# A minibinder against a DUF6794 domain-containing protein

The surface covered by the binder in this study belongs to a DUF6794 domain-containing protein from Prevotellaceae. It is formed by two separate stretches of the chain, each part helix and part loop, where acidic side chains lie among hydrophobic ones.

The target sequence, which may be one domain of the protein, is: MARCPKTAAEAFKRLDKRLSEGEKKAIRDAEDMVEFHFSLGLWIRNYWIHTGERENLESLLKDVGEPEFLIGDMASSAILDAYQKHLKE

The starting design is a helical minibinder of 91 residues: SLAEDVVDFFFRAYSEYVEPRGLEEKFFKEMREFFEENPELKEIFEEGGADAFLEGREPTEEELRKVLSKMSEKQLKKVARGFKEAIKRAQ

In silico complex, binder last:
Amino acid sequence: MARCPKTAAEAFKRLDKRLSEGEKKAIRDAEDMVEFHFSLGLWIRNYWIHTGERENLESLLKDVGEPEFLIGDMASSAILDAYQKHLKE
Amino acid sequence: SLAEDVVDFFFRAYSEYVEPRGLEEKFFKEMREFFEENPELKEIFEEGGADAFLEGREPTEEELRKVLSKMSEKQLKKVARGFKEAIKRAQ
């Protein structure tokens, strides 16, 4: 299995499995995802974004609604925002 | 520290997004608007001698670290959110 998920659905499934219900509640209730930028966001950057799987990352970012290619901190920020939205659905 | 994390976030986000796309002028316009909406934060930057954002230029690492080290965690999160939003709005 590729390290970087190709779709929002796969990314969210992996995060749903990784995170406790308490952690998901904290994300759902957060006023802004910036508070997770330096924890979960760092994990996403290390395990998904900085993997060299560029085609997967581009596919994921398009699927979360970022038509321009992002990398690094802005990419993880976009993924975190989308995940929060997912948890609020 | 959270202050150092926010400094690092700014410079990485700036170099990864703002500079490569030539968005400097729009970004600093958005940052000025952010500080106008948040006068307490603006005052801390002015008193700390960090005029870069008001002058429309990139701050030095030392400038930004000095100012952010004086802020509470709540203020630091607000600044980080301000950086994020200014980058997104500059698009």

Every structure and outcome described here is predicted, and none rests on a binding measurement. Each candidate is made from, and compared with, the best design so far, called the parent sequence. The first parent is the starting design, which cannot be placed reliably on the target.

1. With R21Q in binder helix 1 and I87L in helix 6, the candidate is expected to bind about as well as the starting design. Q21 rests against target L70 and L87 against target M74, but these contacts bring no clear advantage. Neither replacement is kept.

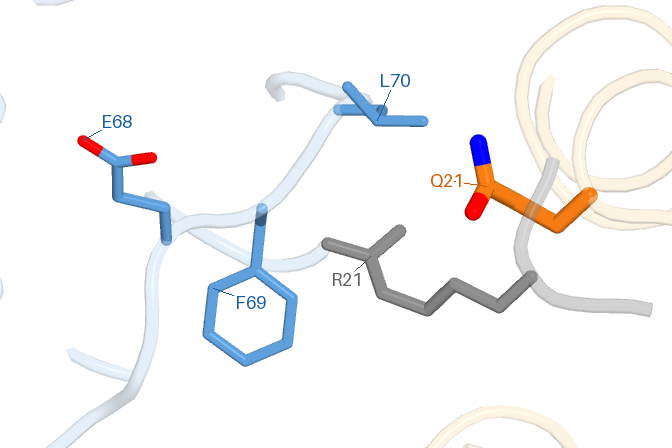
R21Q beside target E68, F69 and L70, with the old side chain in gray, the new one in orange and target residues in blue. Only one of the repeated predictions is pictured each time, with dashes for its possible hydrogen bonds; only those that persist from model to model count as bonds in the text.

2. D5N in helix 1 is combined with A80L in helix 6, and the modelled interface improves. The binder now takes a defined position, with N5 against target F38 and L80 against target V34, H37 and F38. Removing a negative charge near an acidic surface may help, as may the added hydrophobic contact, but the two effects cannot be separated. This candidate becomes the parent sequence.

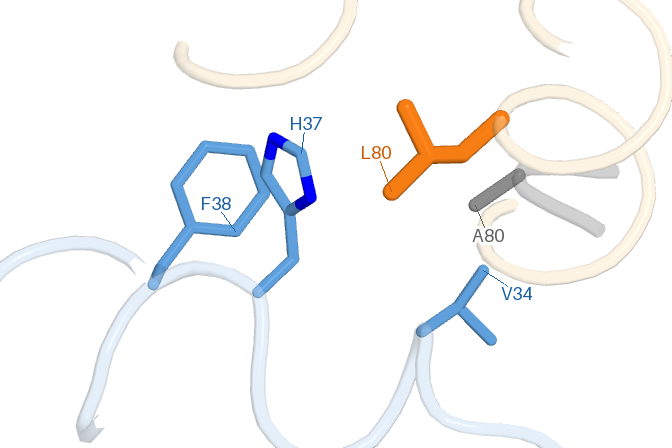
A80L with target V34, H37 and F38.

3. The candidate carrying A13G and E16D, both in helix 1, is expected to be a weaker binder. In the parent, A13 and E16 only graze target I71, yet the candidate has no dependable placement. Glycine and aspartate both favor helices less than the residues they replace, so a less stable helix 1 is a plausible cause. The parent stands.

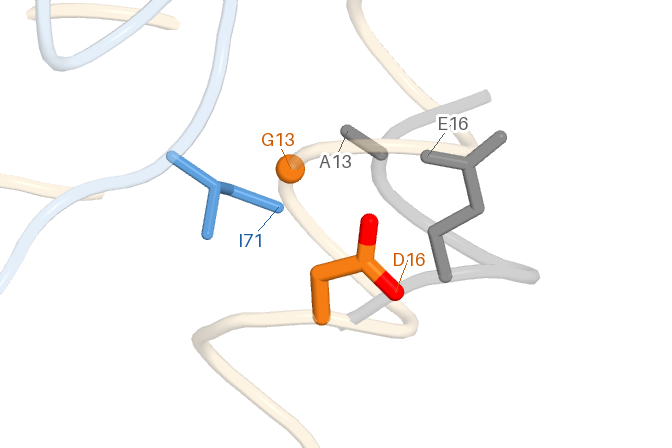
E16D and A13G near target I71.

4. R21K in helix 1 and the reversion L80A in helix 6 give what is expected to be a stronger binder. Neither arginine nor lysine at binder position 21 makes a steady target contact here. A80 still touches target V34 but gives up H37 and F38, and the binder shifts. Its N5 gains hydrogen bonds to the backbone of target V34 and E35, its L2 moves from target F38 to E35, and its R12 loses a salt bridge to target D73. The smaller alanine may let the helices settle differently, although it is not tested alone. Both replacements are carried forward.

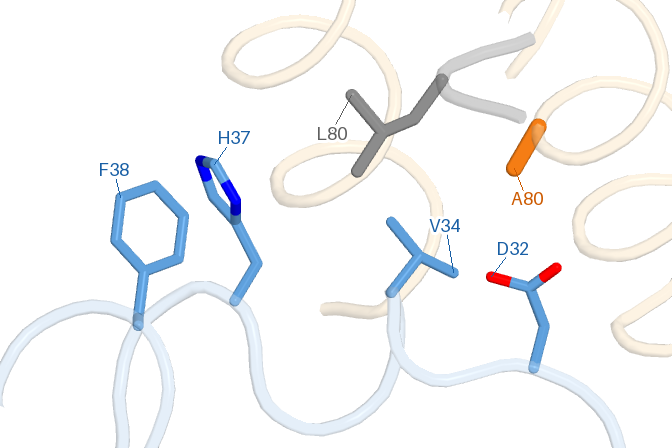
L80A with target D32, V34, H37 and F38.

5. When helix 1 receives E4L and F9W, the modelled interface deteriorates sharply. Binder E4 only brushes target F38 in the parent, whereas F9 lies against target H37 and D73. The candidate has no reliable binding position. Tryptophan may be too large for the space that phenylalanine fills, though E4L could share the blame. Both are discarded.

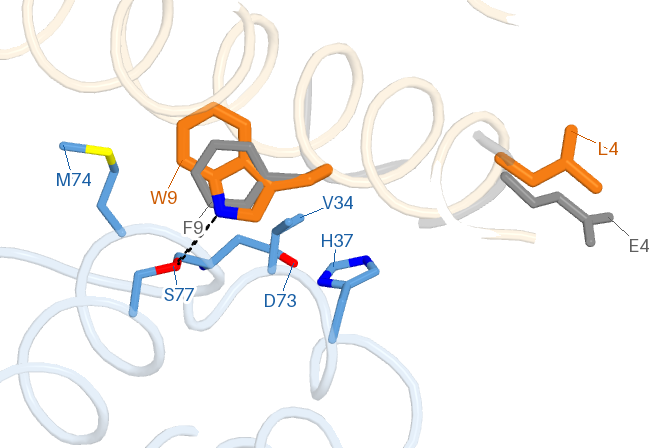
F9W and E4L with target V34, H37, D73, M74 and S77.

6. Y17N in helix 1 comes with E73D in helix 6, and the candidate is expected to be a much stronger binder. The tyrosine only skims target loop residues E68, F69 and L70, whereas the asparagine hydrogen-bonds to the backbone of target I71 and touches M74. Binder position 73 has no steady target contact before or after. Elsewhere, binder R81 gains a salt bridge to target D81, and binder Q91 meets target F69. A short amide suits a loop with accessible backbone groups, which makes Y17N the likelier cause. Both replacements enter the parent sequence.

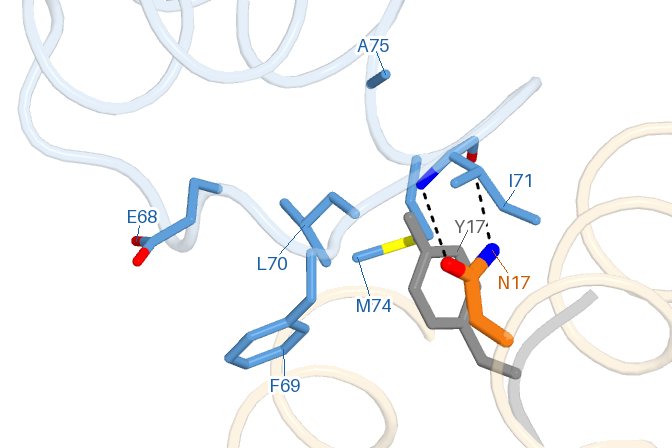
Y17N beside target E68, F69, L70, I71 and M74.

7. The modelled interface deteriorates with N17V in helix 1 and K77R in helix 6. Valine keeps the contact with target M74, but its side chain cannot hydrogen-bond to the I71 backbone. Binder K77 forms salt bridges with target E31 and E35, while R77 lies against E31 and D32 and forms neither bridge. Either polar loss could account for the result, and the parent is retained.

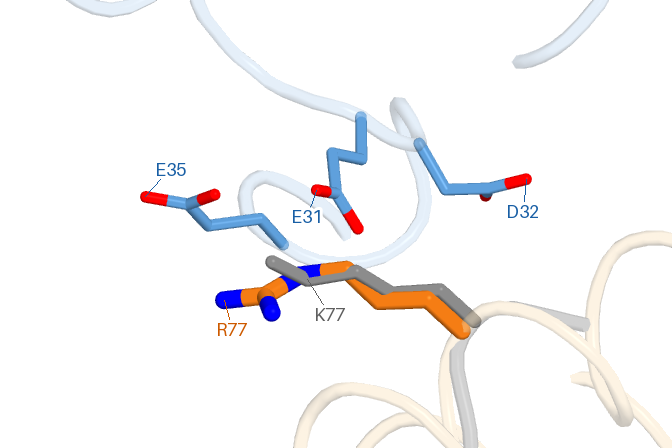
K77R with target E31, D32 and E35.

8. N5L in helix 1, paired with R57E in a binder loop, is expected to make a weaker binder. Leucine still touches target F38, but loses H37 and both hydrogen bonds to the backbone of V34 and E35. Binder L2 also leaves target V34 and E35, and binder D8 loses its hydrogen bond to target H37. New packing by binder R12, E16 and K88 does not compensate. Position 57 has no steady target contact in either form, so the missing amide is the more probable cause. The pair is dropped.

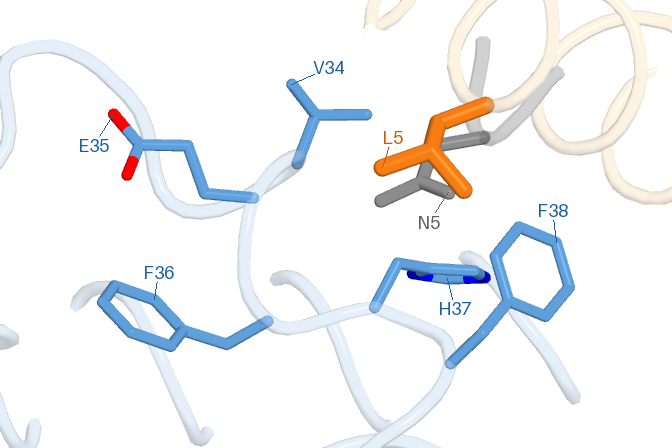
N5L beside target V34, E35, H37 and F38.

9. With N5Y and N17V together in helix 1, the candidate is expected to be a much weaker binder. Both asparagines that bond to the target backbone are gone, and the binder's placement becomes uncertain. N17V accompanies a smaller setback in candidate 7, suggesting that the bulky tyrosine, or the loss of both amides at once, adds to the damage. The parent is unchanged.

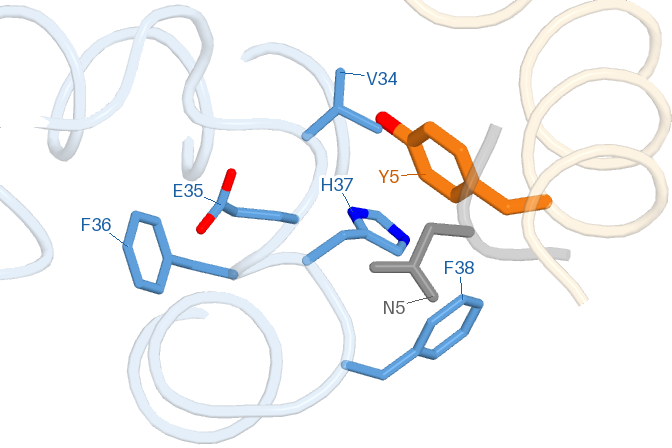
N5Y beside target V34, E35, H37 and F38.

10. R12K and E16I are made in helix 1, and the modelled interface deteriorates. Lysine touches target D73 just as arginine does. Binder E16 lies along target I71 and G72 and hydrogen-bonds to the backbone of D73, whereas isoleucine keeps only the I71 contact. The glutamate's hydrogen bond may therefore outweigh the cost of sitting near the negative charge of target D73. Neither replacement is adopted.

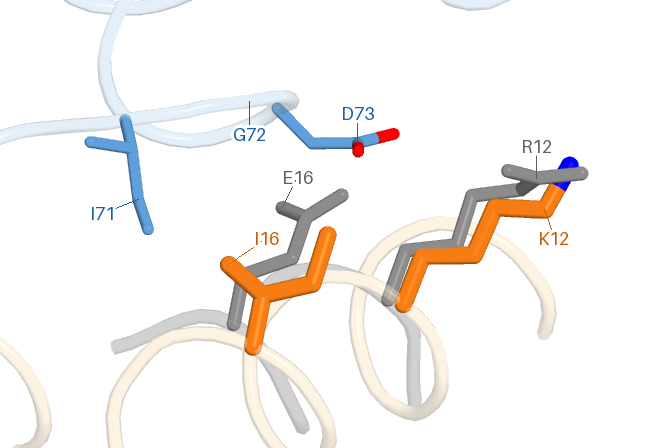
E16I and R12K with target I71, G72 and D73.

11. The single replacement L2N, at the beginning of helix 1, is expected to give a far weaker binder. Leucine packs against target V34 and E35, while asparagine scarcely reaches E35. Binder N5 also loses its hydrogen bond to the target E35 backbone, and binder K77 its packing against that residue. The leucine appears to supply a hydrophobic contact that holds nearby polar groups in place, and it stays.

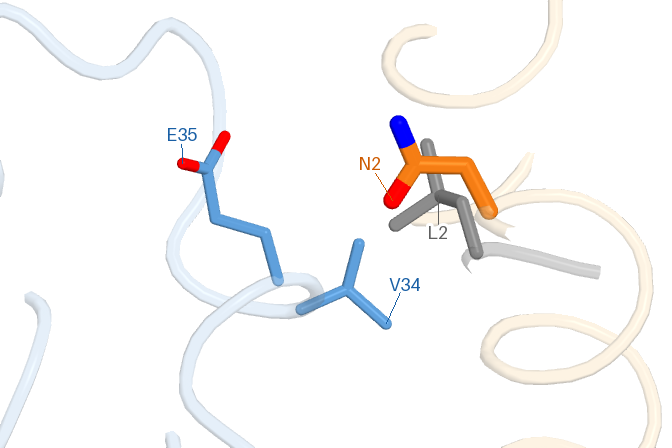
L2N with target V34 and E35.

12. K88M in helix 6 leaves the modelled interface about as good as before. The lysine forms a salt bridge with target E66 and touches M74. Methionine gives up the bridge and lies against target P67, L70 and M74. The extra hydrophobic contact seems roughly to repay the lost charge pair, and the parent sequence remains in place.

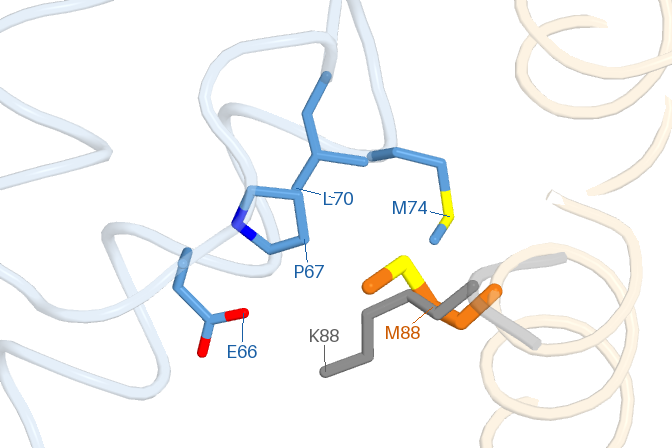
K88M with target E66, P67, L70 and M74.

13. Combining F9E in helix 1 with K84R in helix 6 makes the modelled interface deteriorate severely. In the parent, F9 sits against target H37 and D73, while K84 forms a salt bridge with target D32 and a hydrogen bond with S77. The candidate finds no convincing position on the target. Exchanging an aromatic ring for a carboxylate beside target D73 probably costs packing and adds repulsion, though K84R may also contribute. Both are rejected.

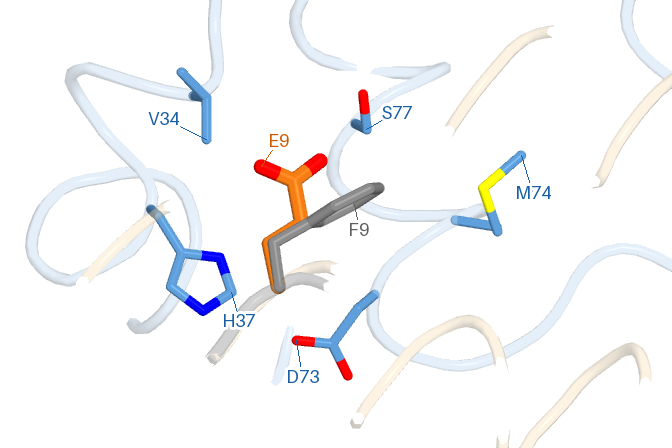
F9E, with the candidate laid onto the earlier design's pose, beside target V34, H37, D73, M74 and S77.

14. A candidate with K21R in helix 1 and K88R in helix 6 is expected to bind about as well as its parent. R21 packs against target F69, which K21 only grazes. R88 keeps the lysine's partners, target E66 and M74, and adds a salt bridge to target D81. Possibly offsetting these gains, binder R81 loses its own bridge to target D81, and binder N5 loses its bond to the target E35 backbone. The pair is not carried forward.

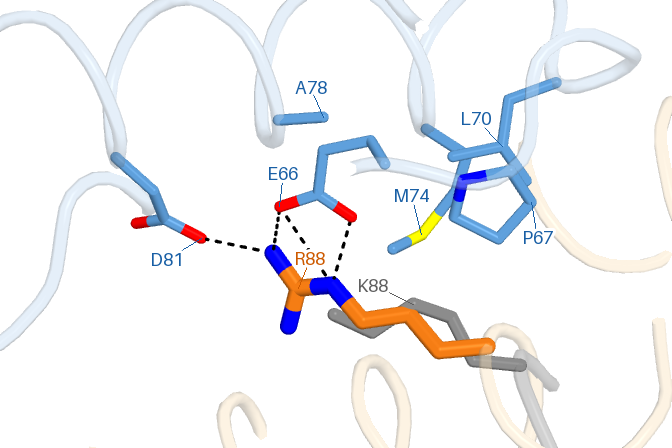
K88R with target E66, P67, L70, M74 and D81.

15. With K88R alone, the modelled interface improves. The arginine again touches target M74 and bridges to both E66 and D81, its broad guanidinium group apparently spanning two acids where lysine reaches one. This time binder N5 keeps both backbone bonds, and binder K21 gains one to target F69. Binder F9 also reaches target S77, although binder R81 loses a salt bridge to target D32. This candidate differs from the previous one only at position 21, so lysine seems preferable there in this setting. K88R joins the parent sequence.

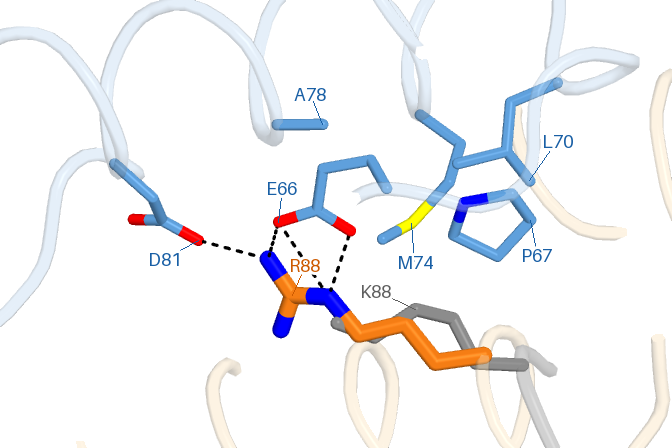
K88R beside target E66, M74, A78 and D81.

16. D8L in helix 1 and R81E in helix 6 are expected to produce a much weaker binder. The parent's D8 hydrogen-bonds to target H37 and packs against H37 and F38, while its R81 bonds to the backbone of target E31. The candidate can no longer be placed with confidence. Leucine removes a negative charge near target D73 but cannot form the hydrogen bond, and glutamate brings a new negative charge to an acidic patch. Either could be responsible, and neither is kept.

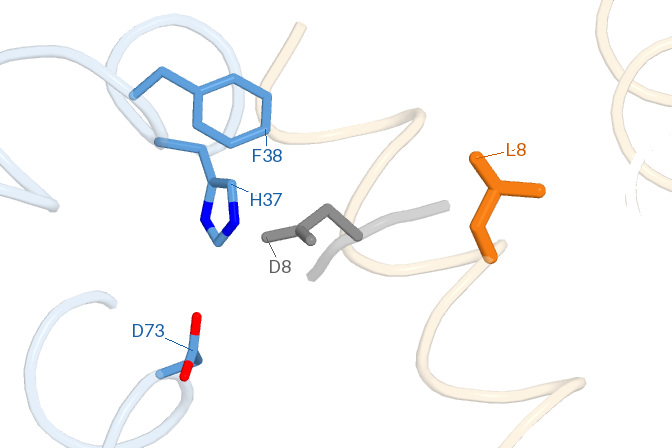
D8L, with the candidate laid onto the earlier design's pose, beside target H37, F38 and D73.

17. After K77R in helix 6 and Q91M at the binder's C-terminus, the modelled interface deteriorates. Arginine keeps the salt bridge to target E31 but loses the one to E35. Methionine touches target F69 and L70, where glutamine touches P67 and L70. The E35 bridge also disappears in candidate 7, which suggests that lysine fits this acidic cluster better, although K77R is never tested alone. The parent is retained.

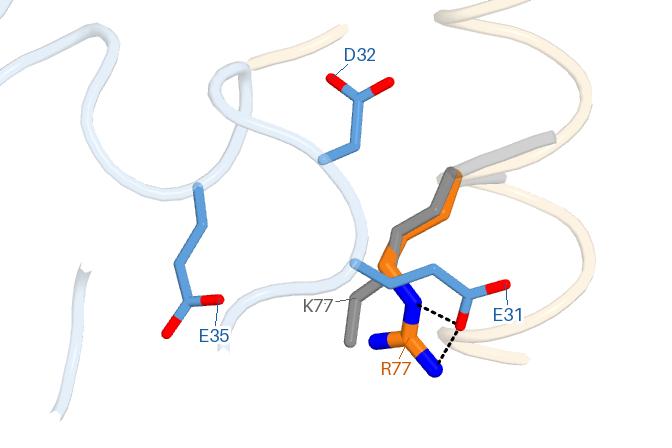
K77R beside target E31, D32 and E35.

18. A80F in helix 6 is made on its own, and the candidate is expected to be a far weaker binder. Alanine touches only target V34, while phenylalanine also reaches D32. Some contacts form elsewhere, but binder V6, F9 and N17 lose their packing against target V34, S77 and L70, respectively. The rigid ring may push helix 1 out of its preferred position. Leucine is tolerated here in candidate 2, but before the binder shifts, so the later arrangement seems to leave little room. Alanine stays.

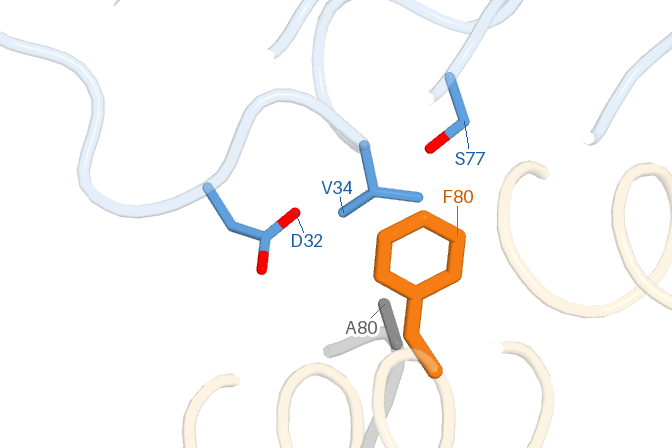
A80F with target D32, V34 and S77.

The best design overall is candidate 15, which carries D5N, Y17N, R21K, E73D and K88R. Its interface is predicted with confidence, and it is expected to be a much stronger binder than the starting design.

Its sequence is: SLAENVVDFFFRAYSENVEPKGLEEKFFKEMREFFEENPELKEIFEEGGADAFLEGREPTEEELRKVLSKMSDKQLKKVARGFKEAIRRAQ

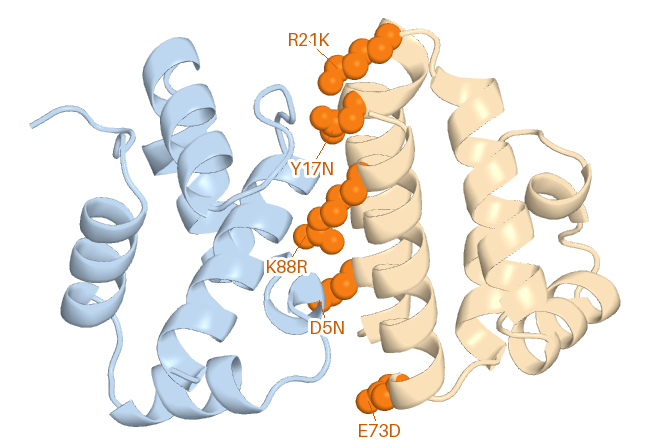
The whole final complex, with the target in pale blue, the binder in pale orange and side chains that differ from the start as orange spheres.

Against this target, the predictions favor a binder that bonds to exposed backbone with one helix and meets acidic side chains with another. On binder helix 1, they favor asparagine at position 5 for the backbone of target V34 and E35, asparagine at 17 for that of I71, glutamate at 16 for that of D73, and lysine at 21 for that of F69. Binder D8 adds a hydrogen bond to target H37, while leucine at 2 and phenylalanine at 9 supply hydrophobic packing.

On helix 6, the predictions favor positive charge: lysine at 77 for target E31 and E35, arginine at 81 for the E31 backbone, lysine at 84 for target D32 and D81, and arginine at 88 for target E66 and D81. Position 80 does best with a small alanine against target V34.

The changes to avoid, by the same predictions, are an aromatic ring at binder position 80, a short polar residue at 2, hydrophobic replacements for the hydrogen-bonding side chains of helix 1, and new negative charges facing the target's acids. The evidence is most direct at positions 2, 21, 80 and 88, where single replacements can be compared. The other preferences are inferred from paired replacements and their contacts.